# Substitutions in a minibinder against a Streptomyces VCBS repeat-containing protein

The target is a VCBS repeat-containing protein from Streptomyces.

Target sequence: MTPSTAYTSLGTGWNQYDVLTSPGDISGDGRADLIARQSSTGDVYLYKATSTGKLSAKVKIASKWTGYKKIVGAGDLNGDGDGDLLAQDKSNELWRYDGTATGKFKSRVKVFNDWGPSYNVIVGVGDITGDGRADIVSRDTFGTVWRNNGNGKGSFGGRTKIATGWQGYKGLF

Starting minibinder: MKRRYRYKVFLFRKGKNGDRPILSLPGIFEGTADEVAREFFEEYPNVSHVIILMEDDSLRSYPRQ

Co-folded model of the target and the binder:
């Protein structure tokens, strides 16, 4: 009985955040960073991973991101080597924030002209199959899971059904 | 007779420039966080790291052994 699967505790107090996600590395240190949005203010904080597997002191990197109902770390979407975010606003439009190596994001870019009625909620973004290009995974109101393949240049193609209901991920829930 | 817990699970894979996110999965899971992390590592060879937000507000970081 040694469930001593090696892990690092990152402490408590995380329920103050309604968004917790990783864009990958936006600080230039080669380690994936964490982004957290404080639910009470919409303020967004960066936590850097340390060489000892802990987190740095938080740094506020944006204020009042209350207009986004979903923020998902996406890895490098545009090929620049820095981590990126996708953010879905309350009008269901989808925005990309390109990371830098300095712990900051560039100004947002609209990803699709109309994400809203075609897609419901972003579940995740990343290279799920290991093919080197990040993909968007989303779930519609009927529980169907869709994938939009990335082109490595910050844009995405049309959707492909990858599961009916949660069948592709059902054993995980 | 497995117990169920509410977790938020974050999955990562290795990329050219460090770990890259794959998915985040909030929900009800069977088993402890250690068991859940192990099952993700066993079932998905491309998962390099698992982070789990526990019901008690603590956050655990599990690298692949």
């Amino acid at each position: 009985m040694t469930p001593s699967t090696a892990y690092t505790s990152l402490g408590t107090g995380w329920n103050q955040y309604d968004v917790l996600t990783s864009p990958g590395d936006i600080s230039g240190d080669g380690r994936a960073d964490l982004i957290a949005r404080q639910s009470s203010t919409g303020d967004v904080y960066l936590y850097k991973a340390t060489s000892t597997g802990k987190l740095s002191a938080k740094v506020k990197i944006a204020s009042k991101w209350t207009g986004y109902k979903k923020i998902v770390g996406a890895g490098d979407l545009n090929g620049d080597g820095d981590g990126d975010l996708l953010a879905q606003d309350k009008s269901n439009e989808l925005w990309r924030y390109d990371g830098t190596a300095t712990g900051k994001f560039k100004s947002r870019v609209k990803v699709f002209n109309d994400w809203g009625p075609s897609y419901n909620v972003i579940v995740g973004v990343g290279d799920i199959t290991g093919d080197g290009r990040a993909d968007i995974v989303s779930r519609d109101t009927f529980g169907t899971v869709w994938r939009n393949n990335g082109n490595g240049k910050g844009s995405f193609g049309g959707r492909t059904k990858i599961a009916t209901g949660w069948q592709g991920y059902k054993g995980l829930f | 007779m497995k117990r169920r817990y509410r977790y938020k699970v974050f999955l990562f894979r290795k990329g050219k420039n460090g770990d890259r996110p794959i998915l985040s999965l909030p929900g009800i899971f069977e088993g402890t966080a250690d068991e859940v992390a192990r099952e993700f590592f066993e079932e998905y060879p491309n998962v390099s790291h698992v982070i789990i937000l526990m019901e008690d507000d603590s956050l655990r970081s599990y690298p692949r052994q």

All structures and changes in binding described here are computational predictions, not measurements.

## 1. P21->T/S61->W

Binder residues P21 and S61 lie in strands 2 and 4. The starting design has no reliable placement on the target, so neither has assignable contacts. The P21->T/S61->W variant is predicted to bind much like the starting design. Its placement is still uncertain, so the step says little about either position, and it is not kept.

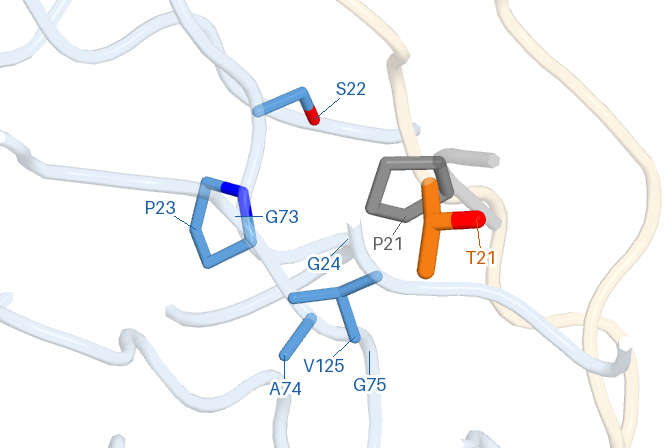
Binder substitution P21->T with target residues including S22, P23, G24 and G75, showing the old side chain in gray, the new one in orange and the target's residues in blue. Throughout, dashed lines are the polar contacts of just the one model drawn; the text goes by what most predictions agree on, which may be fewer bonds.

## 2. G18->L/D57->Q

Binder G18 is in a loop and D57 in strand 4, both without established partners. Grafting G18->L/D57->Q onto the starting design loosens its predicted grip. With the complex still ill-defined, no contact explains the decline, and the pair is dropped.

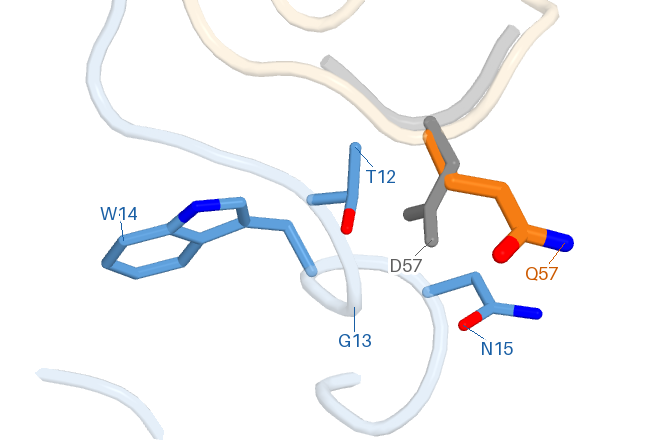
Binder substitution D57->Q with target T12, G13, W14 and N15.

## 3. S24->G/Y62->P

Binder S24, in strand 2, and Y62, in strand 4, likewise have no known contacts. Predicted binding after S24->G/Y62->P deteriorates, and the starting design is retained. The binder again lacks a dependable position. Glycine and proline both tend to destabilize strands, which may contribute.

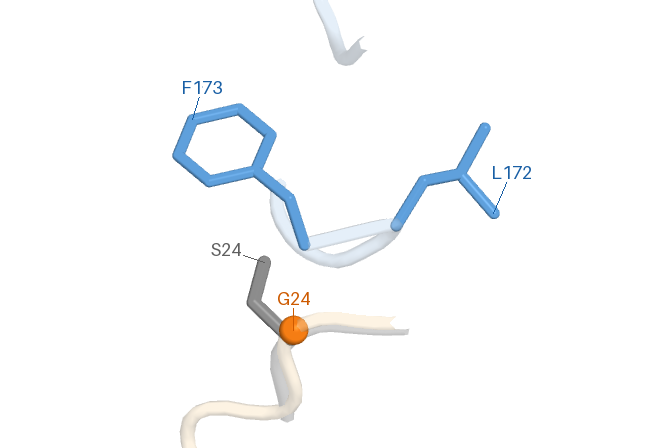
Binder substitution S24->G with target L172 and F173, the old binder laid onto the new pose.

## 4. R20->E/D56->T

This step reverses the charge of binder R20, in strand 2, and neutralizes D56, in a loop, neither of which has assigned contacts. The R20->E/D56->T variant is predicted to be a far stronger binder and becomes the best design so far. The binder now takes a defined position, yet neither new residue touches the target consistently. The effect may be indirect, through the binder's conformation or charge distribution, and cannot be credited to either substitution alone.

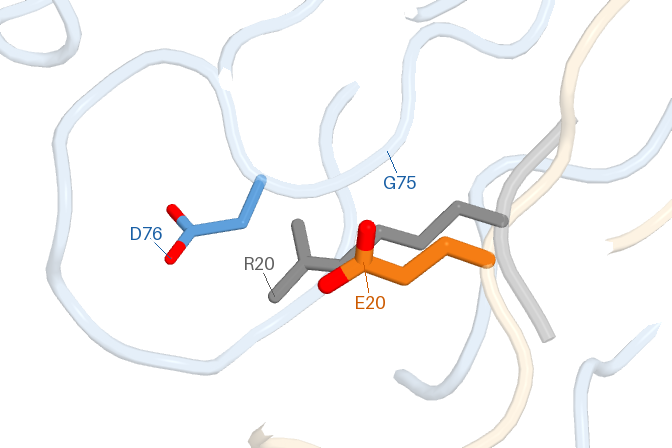
Binder substitution R20->E with target G75 and D76.

## 5. R60->M

Binder R60, in strand 4, lies against target Y7 and hydrogen-bonds to it. Grafting R60->M onto the best design so far greatly loosens its modelled grip, and arginine stays. The variant can no longer be placed with confidence. Methionine is long and flexible but lacks arginine's hydrogen-bond donors, suggesting that the polar link to Y7 matters.

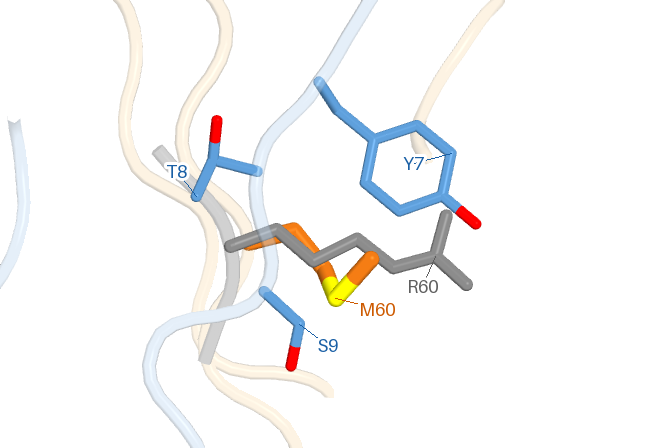
Binder substitution R60->M with target Y7, T8 and S9.

## 6. R4->P/F12->W

Both positions are in binder strand 1, where R4 has no lasting target contact and F12 rests on target S22 and A32. Predicted binding after R4->P/F12->W deteriorates sharply, and the pair is discarded. The defined binding mode disappears. Tryptophan may be too large for the site, or proline may disrupt the strand; the step cannot separate these explanations.

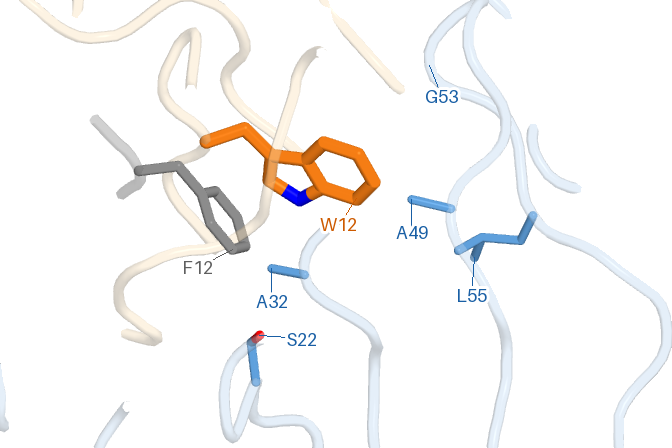
Binder substitution F12->W with target S22, A32, A49, G53 and L55.

## 7. S58->E

Binder S58, in strand 4, only grazes target G11 and T12. The S58->E variant is predicted to be a stronger binder and becomes the best design so far. Glutamate hydrogen-bonds to target S9, probably because its longer side chain reaches a partner that serine cannot. The gain comes even though binder Y44 loses its packing against target Y169.

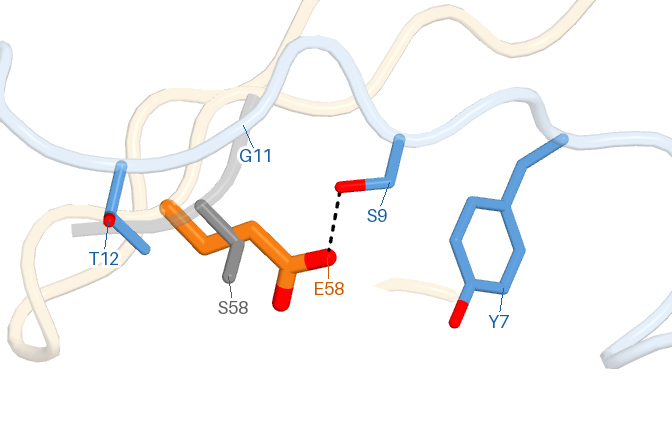
Binder substitution S58->E with target Y7, S9, G11 and T12.

## 8. R13->P

Binder R13, in strand 1, lies against target D127 and forms a salt bridge with it. Grafting R13->P onto the best design so far greatly loosens its predicted grip, so R13 is retained.

Proline makes no stable target contact, and the binder shifts. Binder D57 gains a backbone hydrogen bond with target G13, but binder K8, N17 and D19 lose their links to target L20, G81 and G30, respectively. The missing charge pair is a likely cause, perhaps compounded by proline distorting the strand.

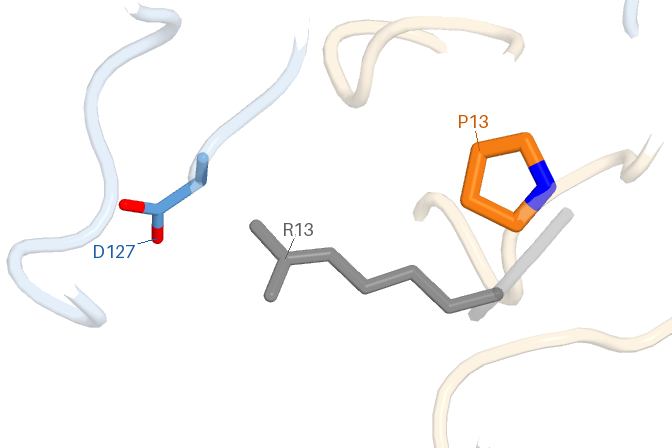
Binder substitution R13->P with target D127.

## 9. F10->I

Binder F10, in strand 1, packs against target L20 and T21. Predicted binding after F10->I remains comparable, and the substitution is not adopted. Isoleucine covers the same residues, suggesting that a hydrophobic side chain suffices without an aromatic ring.

Binder D34 gains a backbone hydrogen bond to target T5, while the K8, N17 and D19 links lost in step 8 disappear here too. Their loss alone is therefore unlikely to explain that earlier decline.

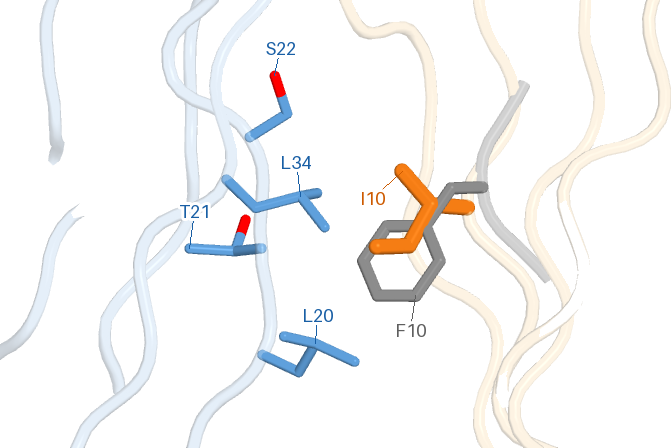
Binder substitution F10->I with target L20, T21, S22 and L34.

## 10. P21->A/L23->I

In binder strand 2, P21 sits against target P23, G24 and G75, and L23 against target G124. The P21->A/L23->I variant is predicted to be a far weaker binder and is set aside.

Alanine contacts target S22 instead, and isoleucine lies against target Y169 and F173. Binder D57 gains a backbone bond with target G13, while binder K8 loses its bond to target L20 and binder D19 its hold on target G30 and A32. Strand 2 seems to fit less closely without the proline ring or the shape of leucine, though their contributions are not separated.

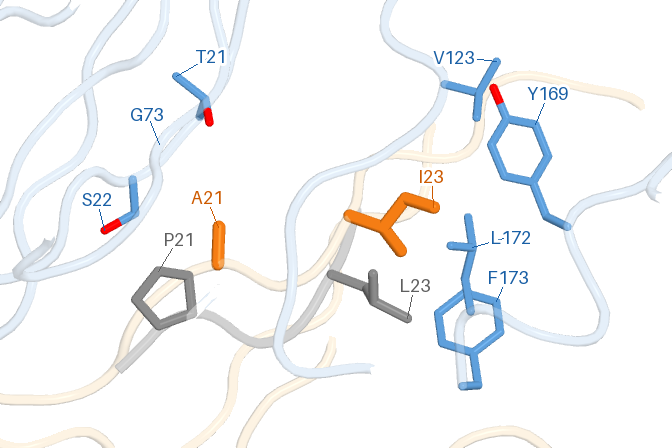
Binder substitutions P21->A/L23->I with target residues including S22, Y169 and F173.

## 11. L59->R

Binder L59, in strand 4, forms backbone hydrogen bonds with target L10 and G11, and its side chain nestles against target L10, W14 and L20. Grafting L59->R onto the best design so far greatly loosens its computed grip, and leucine stays. No reliable arrangement of the complex remains. A charge is probably poorly tolerated in this hydrophobic patch, and may unsettle the backbone pairing as well.

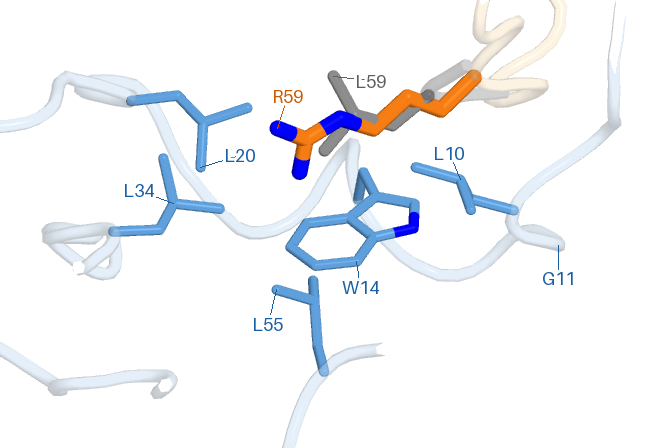
Binder substitution L59->R with target residues including L10, G11, W14 and L20.

## 12. L11->M

Binder L11, in strand 1, has no persistent target contact in the best design so far. Predicted binding after L11->M remains comparable, and the substitution is not carried forward. Methionine also finds no steady partner, as might be expected of a conservative exchange at a peripheral position.

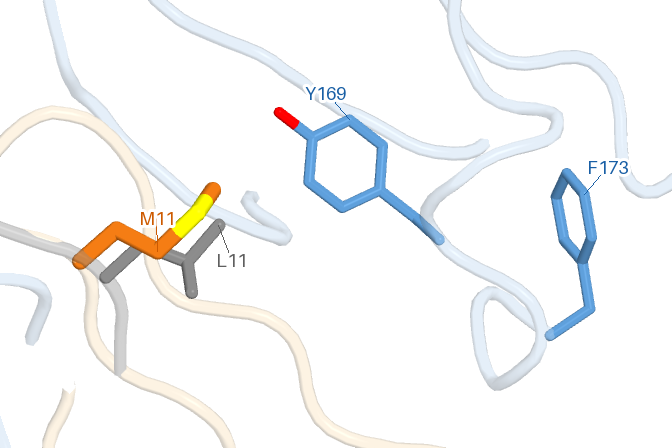
Binder substitution L11->M with target Y169 and F173.

## 13. R38->S/R60->M

Binder R38, in the helix, brushes target T5, while R60 packs against and hydrogen-bonds to target Y7. The R38->S/R60->M variant is predicted to be a far weaker binder and is not kept.

Serine still brushes T5. Methionine now packs against target Y7 and S9, and binder E58 gains contact with target T12, but the hydrogen bond to Y7 is gone. Since R60->M alone was also strongly unfavorable in step 5, it is the likelier cause, and packing appears unable to replace the polar interaction.

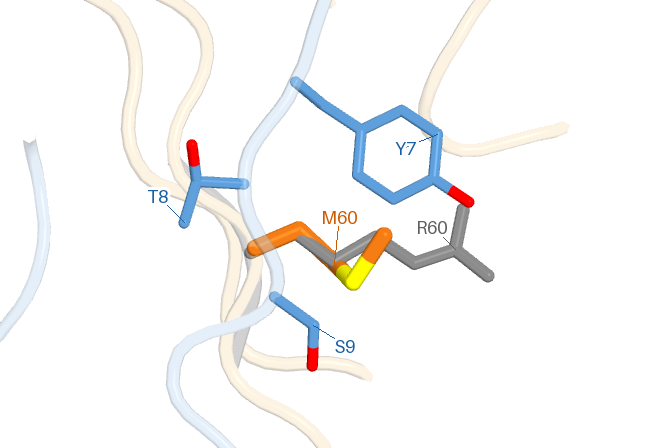
Binder substitution R60->M with target Y7, T8 and S9.

## 14. P21->G

Here binder P21, which packs against target P23, G24 and G75, is changed on its own. Grafting P21->G onto the best design so far greatly loosens its predicted grip, so proline is retained.

Glycine only skims target S22, G73 and V125, and the binder moves. New hydrogen bonds join binder N17 to target D25 and G81, and binder D19 to target S22, while binder K8, F12 and D19 lose contacts with target L20, A32 and G30, respectively. Together with step 10, this suggests that the rigid ring both fills the site and holds strand 2 in position.

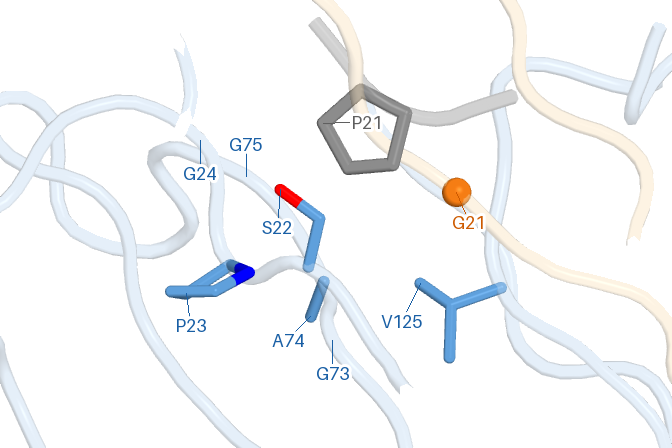
Binder substitution P21->G with target residues including S22, P23, G24, G73, G75 and V125.

## 15. Y5->H/S24->Q

Binder Y5, in strand 1, makes no consistent target contact, and S24, in strand 2, lightly touches target V123. Predicted binding after Y5->H/S24->Q improves, making this the best design so far. Histidine also has no steady partner, whereas glutamine hydrogen-bonds to target T21. The longer reach of the amide is a plausible source of the gain, although neither substitution is tested alone.

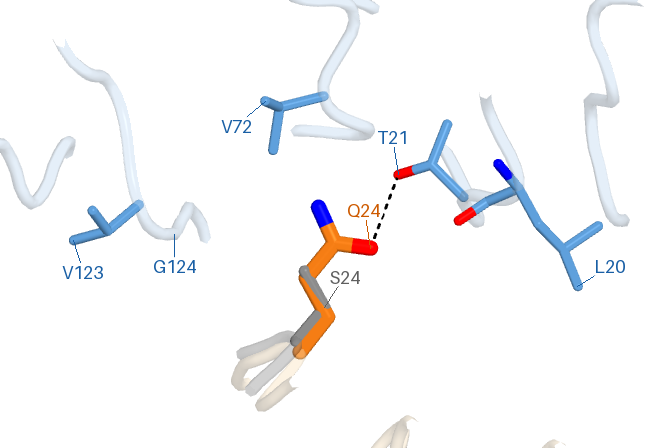
Binder substitution S24->Q with target L20, T21, V72, V123 and G124.

## 16. I22->T/Y62->V

Binder I22, in strand 2, packs against target F173, and Y62, in strand 4, against target T5 and Y7. The I22->T/Y62->V variant is predicted to be a far weaker binder and is discarded.

Threonine makes only slight contact with target V125, and valine with target A6 and Y7. Binder D57 gains hydrogen bonds to target G13 and N15, while the K8, N17 and D19 links described in step 8 are lost. Both new side chains are smaller, so reduced packing against the target's aromatic rings probably contributes, in unknown shares.

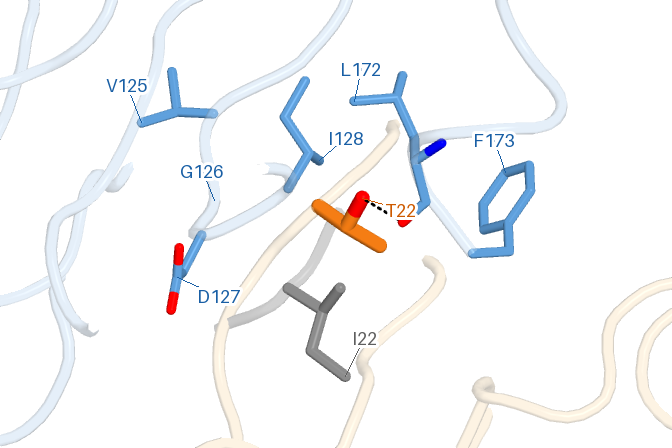
Binder substitution I22->T with target residues including V125, L172 and F173.

## 17. K8->L/E42->R

Binder K8, in strand 1, hydrogen-bonds to the backbone of target L20, while E42, in the helix, has no regular target contact. Grafting K8->L/E42->R onto the best design so far leaves its predicted grip essentially unchanged, and the pair is not adopted. Leucine merely grazes L20, and arginine finds no steady partner. Binder Q24 gains a hydrogen bond to the L20 backbone, which may compensate for the lost lysine.

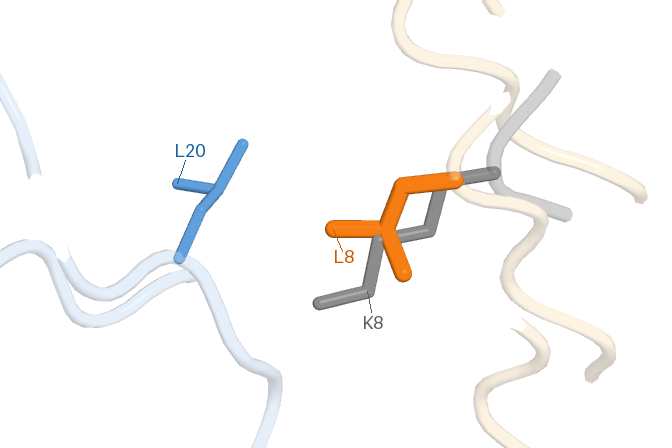
Binder substitution K8->L with target L20.

## The final design and what the target favors

The best design overall comes from step 15 and carries Y5->H/R20->E/S24->Q/D56->T/S58->E. It is predicted to bind far more strongly than the starting design, with a confidently modelled interface.

Final sequence: MKRRHRYKVFLFRKGKNGDEPILQLPGIFEGTADEVAREFFEEYPNVSHVIILMETDELRSYPRQ

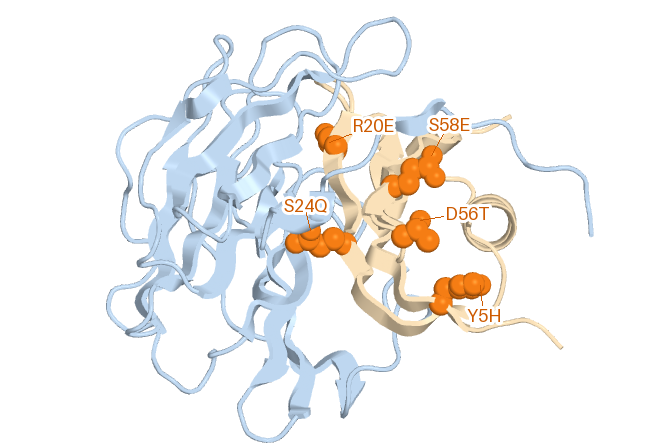
The final complex, with the target in pale blue, the binder in pale orange and side chains that differ from the start as orange spheres.

The predictions favor a binder whose strand 4 pairs with the target's backbone, through binder L59 with target L10 and G11, and binder S61 with target T8. Binder position 59 suits a hydrophobic side chain against target L10, W14 and L20. Its neighbors suit long polar ones: glutamate at 58 for target S9 and arginine at 60 for target Y7. Binder D57 adds hydrogen bonds to the backbone of target G13 to N15.

In binder strand 2, the predictions favor proline at 21 against target P23, G24 and G75. Hydrophobic I22, L23 and L25 cover the target surface around W166, Y169, L172 and F173, while glutamine at 24 reaches target T21. In strand 1, they favor arginine at 13 opposite target D127 and a hydrophobic residue at 10, where phenylalanine and isoleucine perform similarly. Binder positions 8, 11 and 42 appear tolerant of the substitutions tried. Binder E20 and T56 accompany the largest predicted gain, but contacts do not explain it, and E20 even lies near the like charge of target D127.

The predictions argue against a positive charge at binder position 59, methionine at 60, glycine at 21 and proline at 13. Enlarging F12 or shrinking I22 and Y62 also looks unfavorable, although that evidence comes only from paired substitutions.